# Minibinder designs against a gammaproteobacterial transporting ATPase

Target, a transporting ATPase from Gammaproteobacteria (possibly one domain): MNLTGRTDAVQAEFEKVEIKPQAVEWILSASCGFRFQVSCDNLSGDREPDRVVFTLKVREQVLRYLVQGMPERTQILSDRLRAYYKIDSLTAVHFPVPS

Starting binder: MSKKKNKNGEPVKVKLTYKNAKGTESIDVEIKNEEDVEKAVDKFFDKPIKDLAEVWKSLSKKELKEDLKEFFKQQKKQVLKLLLKLLN

Here is the predicted structure of the unmutated complex.
């Protein structure tokens, strides 16, 4: 480690608490093919720029998990869900870039 | 014009839809308050959770069962958050 402890420690905590858990959730959701929609007569979409940047960071973590390995329990759950839902291997297309 | 804040006593009509590899399911609900939101979320997730009973039984370790529970708990929270915004 060659960076100051403050910067590295803050990034590591952010990844542990925020990004990695959401990457796991996105992997499990993709393993089921789940997509949720909410609609009503006066509903308008609500998309925040902060959420786009955060989603891109979560997506980067998902791709690292797909290439380098994911937590053992996540892999087992993903395998079982994908088998039930007849979803082949997960690739980047299952994790679209937010617009 | 769309409503920004809730109106006393006026229900909001909502369609909840989920898609998965096996198909699409929808329910229509009316929400007036937080209790209605909680009931709608529970009703919406009842079928997806029941559909995974086979997966649930196949998980031999308690930790894996807990992880699947936590996954659906988080999905419910996301939908609940969206519905609560409609009341405001």

Every structure and binding outcome here is a computed prediction, with no measured affinity behind it.

## 1. K13N/L68W

K13N/L68W was predicted to impair binding relative to the starting design, the initial reference. In the binder's second helix, W68 packed against target L81 as leucine had, while N13, on the first strand, lost a faint contact with target S39–D41. The binder shifted and lost backbone hydrogen bonds to target Q37 and S39, perhaps to accommodate the bulky indole.

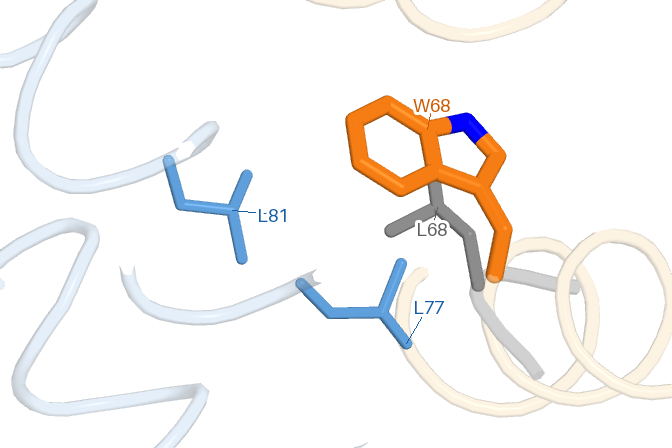
L68W beside target L77 and L81, with the old side chain gray, the new one orange and target residues blue. The close-ups each come from a single predicted structure, whose polar contacts are dashed; the text goes by what most predictions agree on, which may be fewer bonds.

## 2. L52Q/K81Q

This pair was predicted to be strongly deleterious. L52, in the binder's first helix, had packed against target L81, Y84 and Y85; glutamine only grazed target C32, F34 and Y85. The binder moved and its strand came unpaired from the target. Binder position 81 made no steady contact either way, so a polar amide in a hydrophobic patch is the likelier cause.

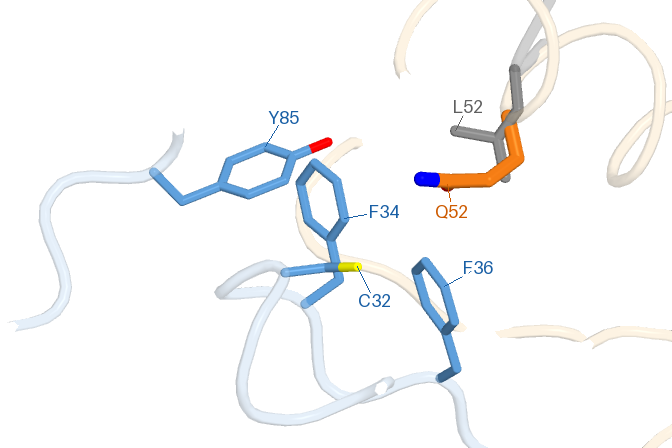
L52Q near target C32, F34, F36 and Y85, with the old binder laid onto the new pose.

## 3. N20T/D67E

Binding was predicted to suffer with N20T/D67E. At the end of the binder's first strand, T20 kept asparagine's contact with target Y85 but lost the one with F34. E67, in the second helix, preserved the salt bridge to target R73 and the packing on L77. The lost aromatic contact may have mattered, but the substitutions were not separated.

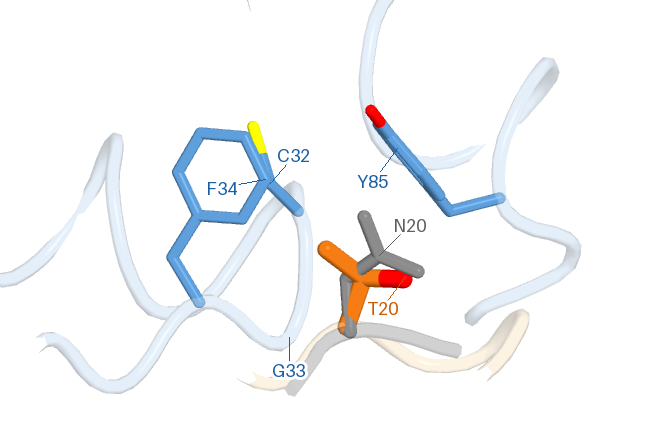
N20T with target C32, G33, F34 and Y85.

## 4. K3T/K15Y

K3T/K15Y was predicted to be deleterious. T3, near the binder's N-terminus, brushed target L43, and Y15 added packing on target S39 to the strand's existing backbone bond. Elsewhere, binder N20, K22 and L52 lost contact with target F34, Y84 and L81, respectively. Those hydrophobic contacts may have been worth more than the peripheral gains.

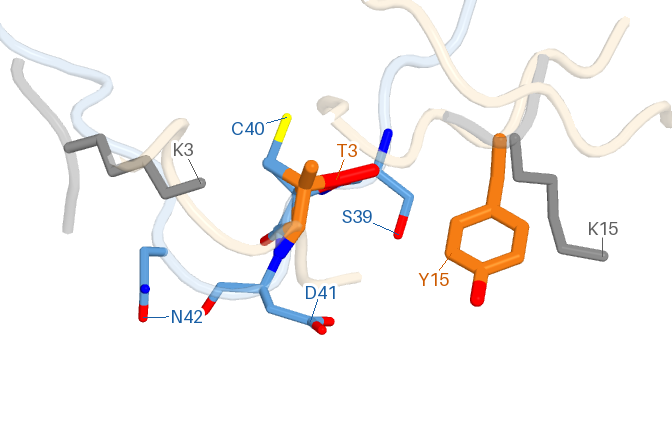
K3T/K15Y near target S39, C40, D41 and N42, with the old binder laid onto the new pose.

## 5. Q75K/L82E

The predicted effect of Q75K/L82E, both in the second helix, was neutral. K75 retained packing on target F36 and added a salt bridge to E25 and a hydrogen bond to S29. E82 still lay against target V38, a poor partner for a carboxylate. Binder K22, D51 and L52 lost contacts with target Y84, so gains and losses may have cancelled. The reference was unchanged.

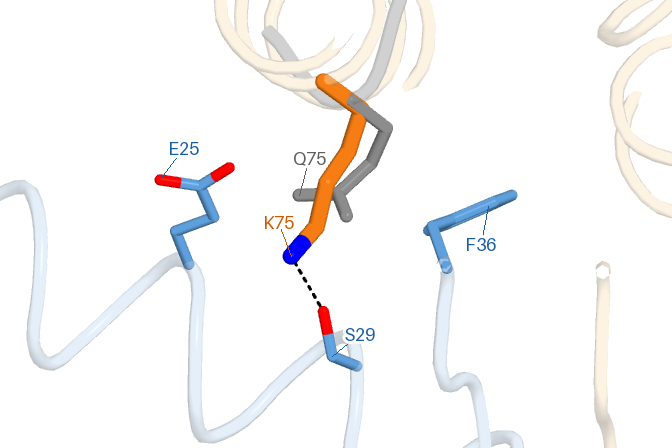
Q75K with target E25, S29 and F36.

## 6. L52Y/V55L

L52Y/V55L was predicted to impair binding severely, and no reliable binding mode emerged. In the reference, both first-helix residues rested on target Y84, with L52 also reaching L81 and Y85. Enlarging neighbouring side chains together may have overfilled this space.

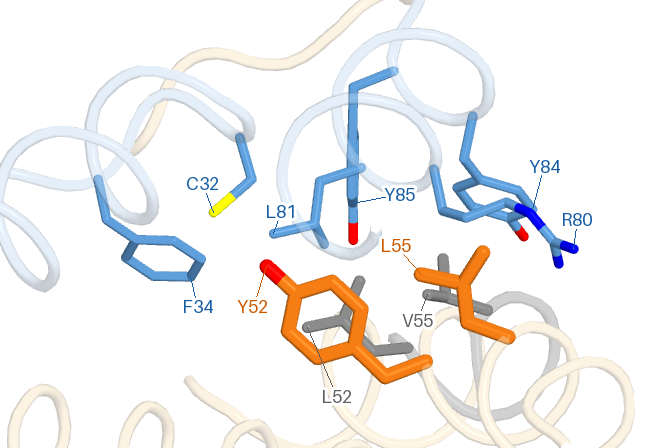
L52Y/V55L with target C32, F34, R80, L81, Y84 and Y85.

## 7. S2G/D67E

This design was predicted to be deleterious. Binder position 2 had no steady target contact before or after. E67 again held target R73 and L77, but nearby binder E63 stopped packing on R73. Since design 3 also carried D67E, the longer acid may fit less well, although its own contacts did not show why.

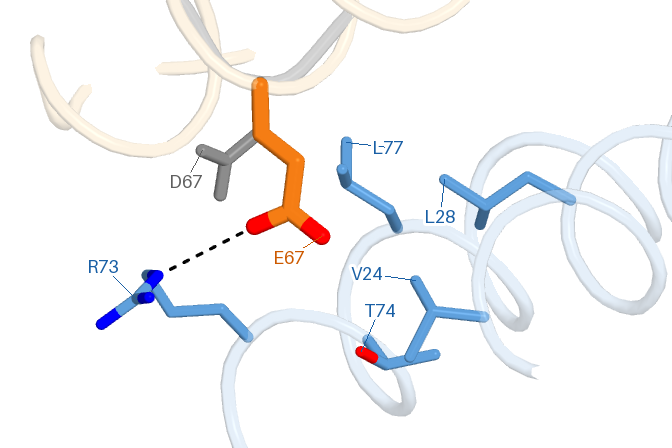
D67E with target V24, L28, R73, T74 and L77.

## 8. K19F/Q74G

Weaker binding was predicted for K19F/Q74G. Binder K19 had formed a backbone hydrogen bond with target R35, whereas F19 merely skimmed target C32 and Y85. G74 gave up most of glutamine's contact with target E25, and glycine also tends to destabilize helices. The pose shifted and further strand pairing was lost; either substitution could have contributed.

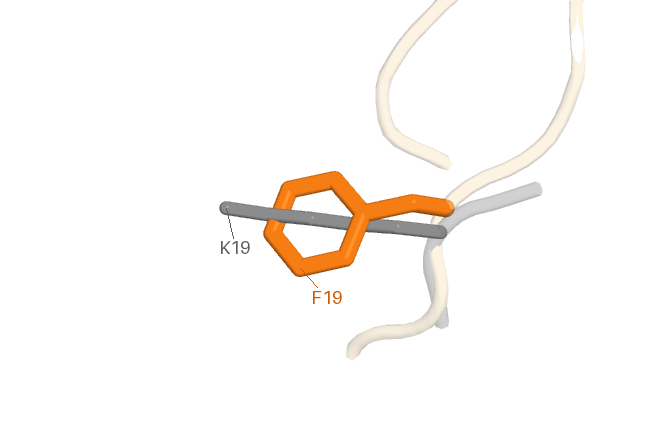
K19F, with the old binder laid onto the new pose and no target residue close enough to draw.

## 9. V12E/L52P

V12E/L52P was predicted to be highly deleterious, leaving the binder without a dependable pose. Strand residue V12 had only glanced off target C40, while L52 had been seated against target L81, Y84 and Y85. Proline probably removed that packing and distorted the first helix, though the added charge at 12 was not tested alone.

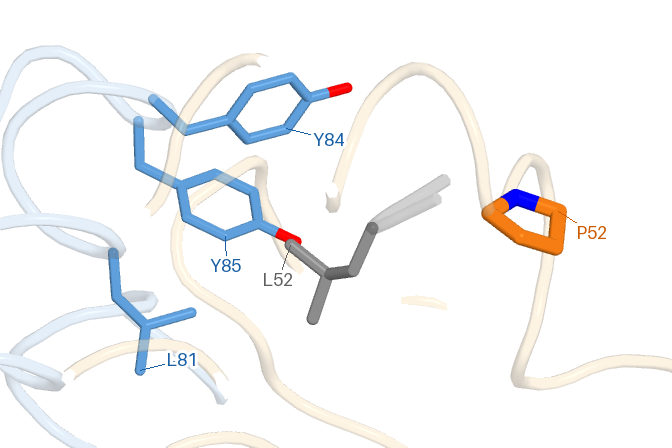
L52P near target L81, Y84 and Y85, with the variant laid onto the reference pose.

## 10. V55I/L83Y

A large loss of binding was predicted for V55I/L83Y. I55 touched target R80 in addition to Y84, while Y83, late in the second helix, lost leucine's slight contact with target V38. The binder shifted and its strand left target Q37–S39. As in design 6, a larger residue at 55 may have been hard to accommodate, but both designs carried another substitution.

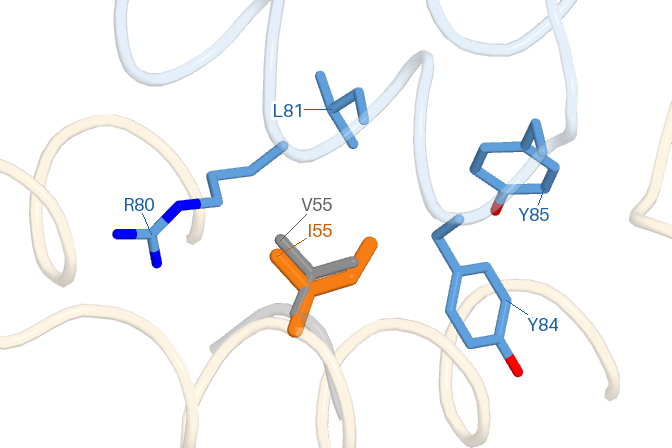
V55I with target R80, L81, Y84 and Y85.

## 11. A21L/L59H

These loop substitutions were predicted to impair binding greatly, and the complex could not be modelled with confidence. Binder A21 had packed on target Y85, and L59 on target L77 and R80. Leucine may have been too large for the first site, or histidine too polar for the second.

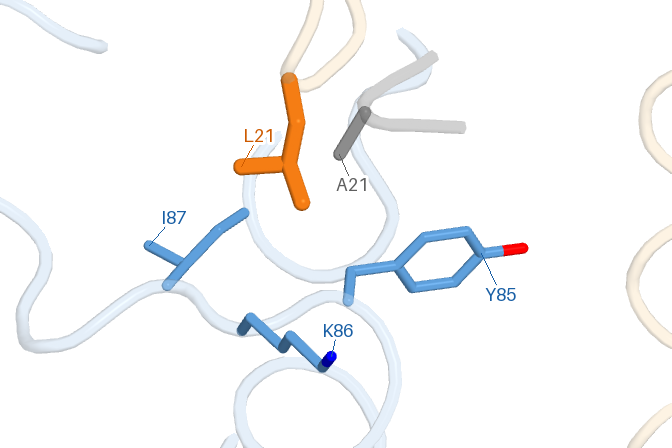
A21L with target Y85, K86 and I87.

## 12. F45Y/L68N

F45Y/L68N was predicted to be strongly deleterious, with no credible pose. F45, in the binder's first helix, had contacted target F36, and L68 had contacted target L81. Both substitutions put polar groups at hydrophobic contacts, where burial is costly. Together with design 1, this suggested that position 68 suits a medium-sized aliphatic residue.

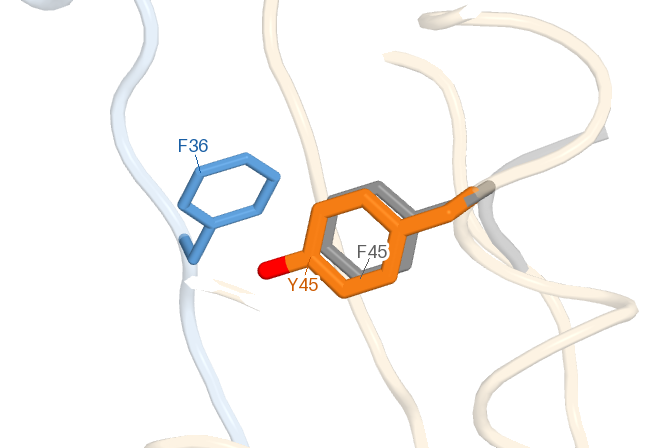
F45Y near target F36, with the variant laid onto the reference pose.

## 13. V12R/K13A

The prediction for V12R/K13A was impaired binding. Both strand positions lost their marginal contacts around target S39–D41, and binder residues 15–17 disengaged from target Q37–S39. Such faint original contacts hardly explain the result, so an indirect effect on the strand is possible.

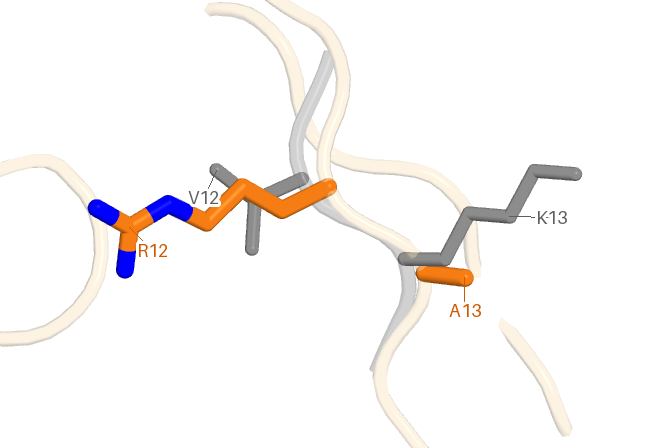
V12R/K13A, with the old binder laid onto the new pose and no target residue close enough to draw.

## 14. T17V/K22L

T17V/K22L was predicted to improve binding and became the reference. Loop residue L22 kept lysine's packing on target Y84 and Y85 and extended it to K86. Leucine plausibly suits these rings and avoids placing a positive charge beside the target lysine, although T17V may have contributed.

The pose shifted, and V17 and its strand neighbours left target Q37–S39. Binder Q78 now hydrogen-bonded to the target Q37 backbone, while binder A21 made a backbone hydrogen bond with target C32 and packed on Y85 and I87. Losing the strand pairing was therefore not always harmful in these models.

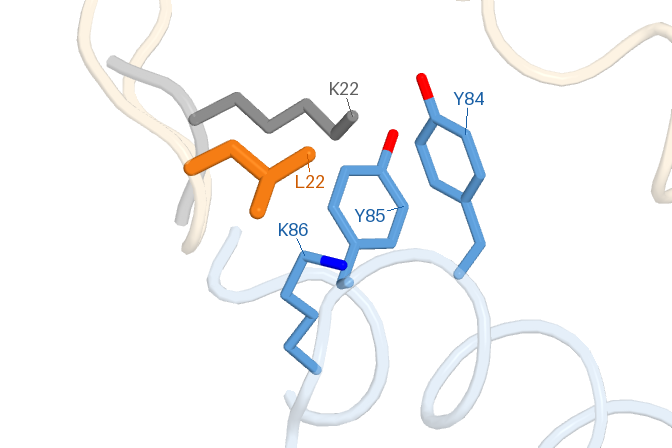
K22L with target Y84, Y85 and K86.

## 15. A21R/Q78M

Against the new reference, A21R/Q78M was predicted to be deleterious. R21 engaged target K86 but gave up alanine's contacts with C32, Y85 and I87. M78, in the second helix, could not replace glutamine's hydrogen bond to target Q37. The binder shifted and regained strand pairing with target Q37 and S39, which apparently did not compensate.

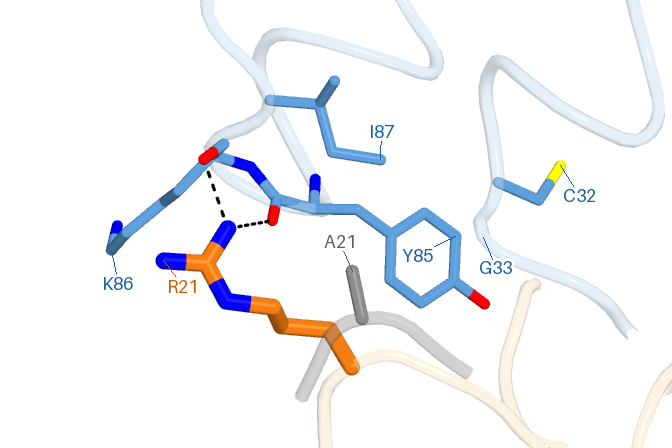
A21R with target C32, G33, Y85, K86 and I87.

## 16. L64Q/F71Y

Binding was predicted to fall sharply with L64Q/F71Y, and no trustworthy pose remained. In the reference's second helix, L64 packed on target R73 and I76, and F71 sat among target E25, L28, S29, C32 and F34. Adding an amide and a hydroxyl to this largely nonpolar helix face probably disrupted its fit.

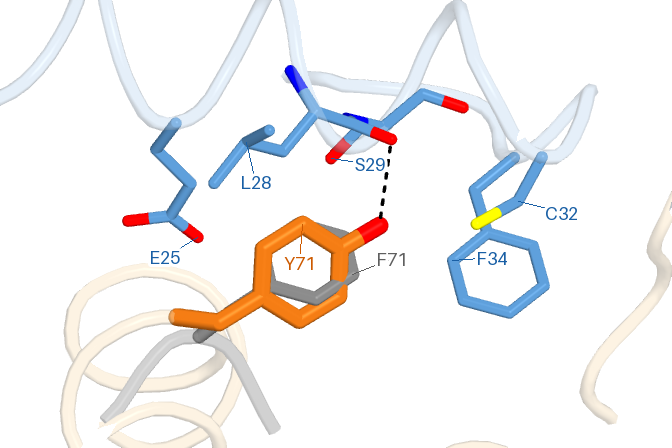
F71Y with target E25, L28, S29, C32 and F34.

## 17. A21E/D51T

A21E/D51T was predicted to be markedly deleterious. E21 touched target K86 and I87 but lost the backbone bond to C32 and the packing on Y85. In the first helix, T51 turned a faint contact with target Y84 into packing and a hydrogen bond. Binder N20 and L68 lost target F34 and L81, respectively, suggesting that the disturbance spread beyond the loop.

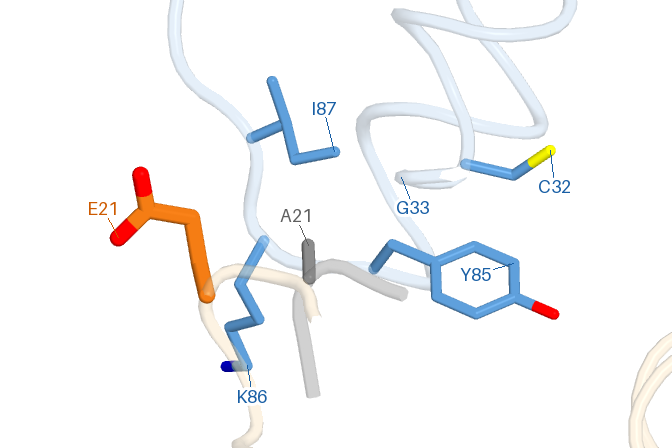
A21E with target C32, G33, Y85, K86 and I87.

## 18. Y18L/Q78R

Y18L/Q78R was predicted to be beneficial and was carried forward as the reference. Strand residue L18 packed on target F34 as tyrosine had. R78 kept the hydrogen bond to the target Q37 backbone and added packing on F36 and a salt bridge with E25. Arginine's reach and charge offer a likely explanation, since methionine made no steady contact here, but Y18L may also have helped.

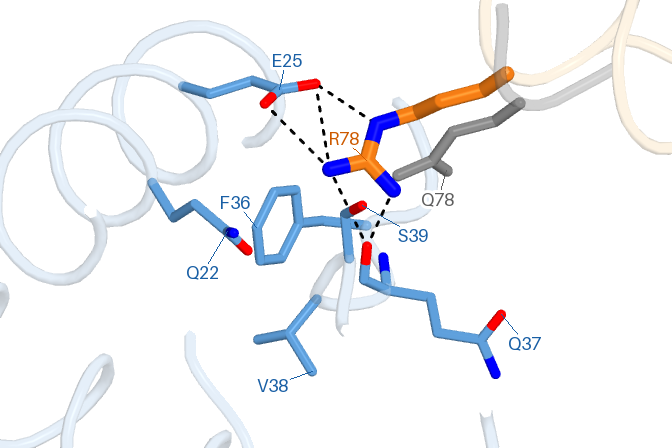
Q78R with target Q22, E25, F36, Q37, V38 and S39.

## 19. A21E/D67E

This combination was predicted to impair binding substantially. E21 kept only target I87, again losing C32 and Y85. E67 retained its contacts with target R73 and L77, while binder E63 lost R73, as in design 7. Every larger residue tried at 21 appeared in a poorer design, suggesting that alanine lets this loop lie close to the target.

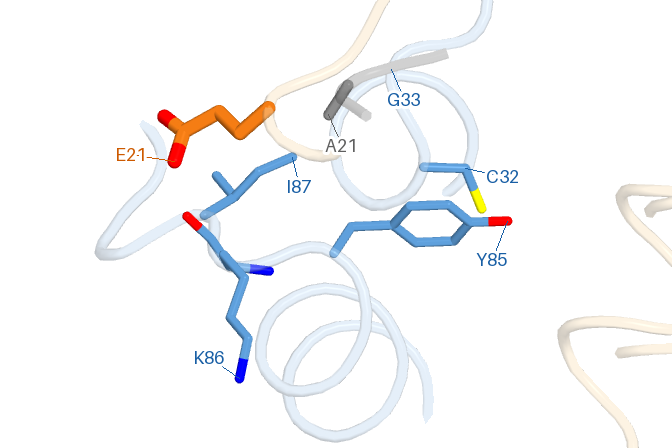
A21E with target C32, G33, Y85, K86 and I87.

## The resulting binder and the target's preferences

Design 18 was the best overall, carrying T17V/Y18L/K22L/Q78R. It was predicted to bind far better than the starting design, with a confidently modelled interface.

Final binder: MSKKKNKNGEPVKVKLVLKNALGTESIDVEIKNEEDVEKAVDKFFDKPIKDLAEVWKSLSKKELKEDLKEFFKQQKKRVLKLLLKLLN

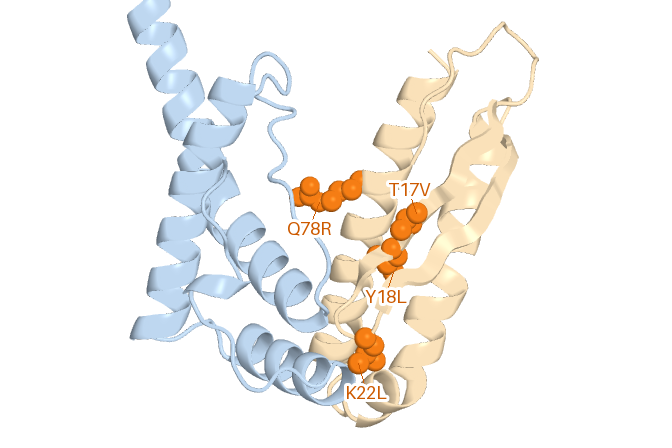
The final complex, with the target pale blue, the binder pale orange and side chains that differ from the start as orange spheres.

Substitutions were always paired, so preferences at individual positions remain inferences. The predictions favored a hydrophobic centre: binder L52 and L68 against target L81; L52, V55 and L22 against target Y84; L59 and L64 against target L77 and I76, respectively; and L18, F71 and F72 against target F34. They also favored a small residue at binder 21, beside target C32, Y85 and I87, with N20 retained next to it.

Around this centre, the preferred design used polar and charged partners: binder D67 for target R73, S58 for target R80, K81 for target D41, and a long cationic side chain at 78 reaching target E25, F36 and the Q37 backbone. Strand pairing with target Q37–S39 was dispensable in that pose.

The predictions disfavored designs with larger residues at binder 21 or 55, any tested replacement of L52 or L68, glutamate at 67, or added polarity at 45, 59, 64 or 71. They favored keeping the close hydrophobic fit intact, since new contacts elsewhere often failed to make up for disturbing it.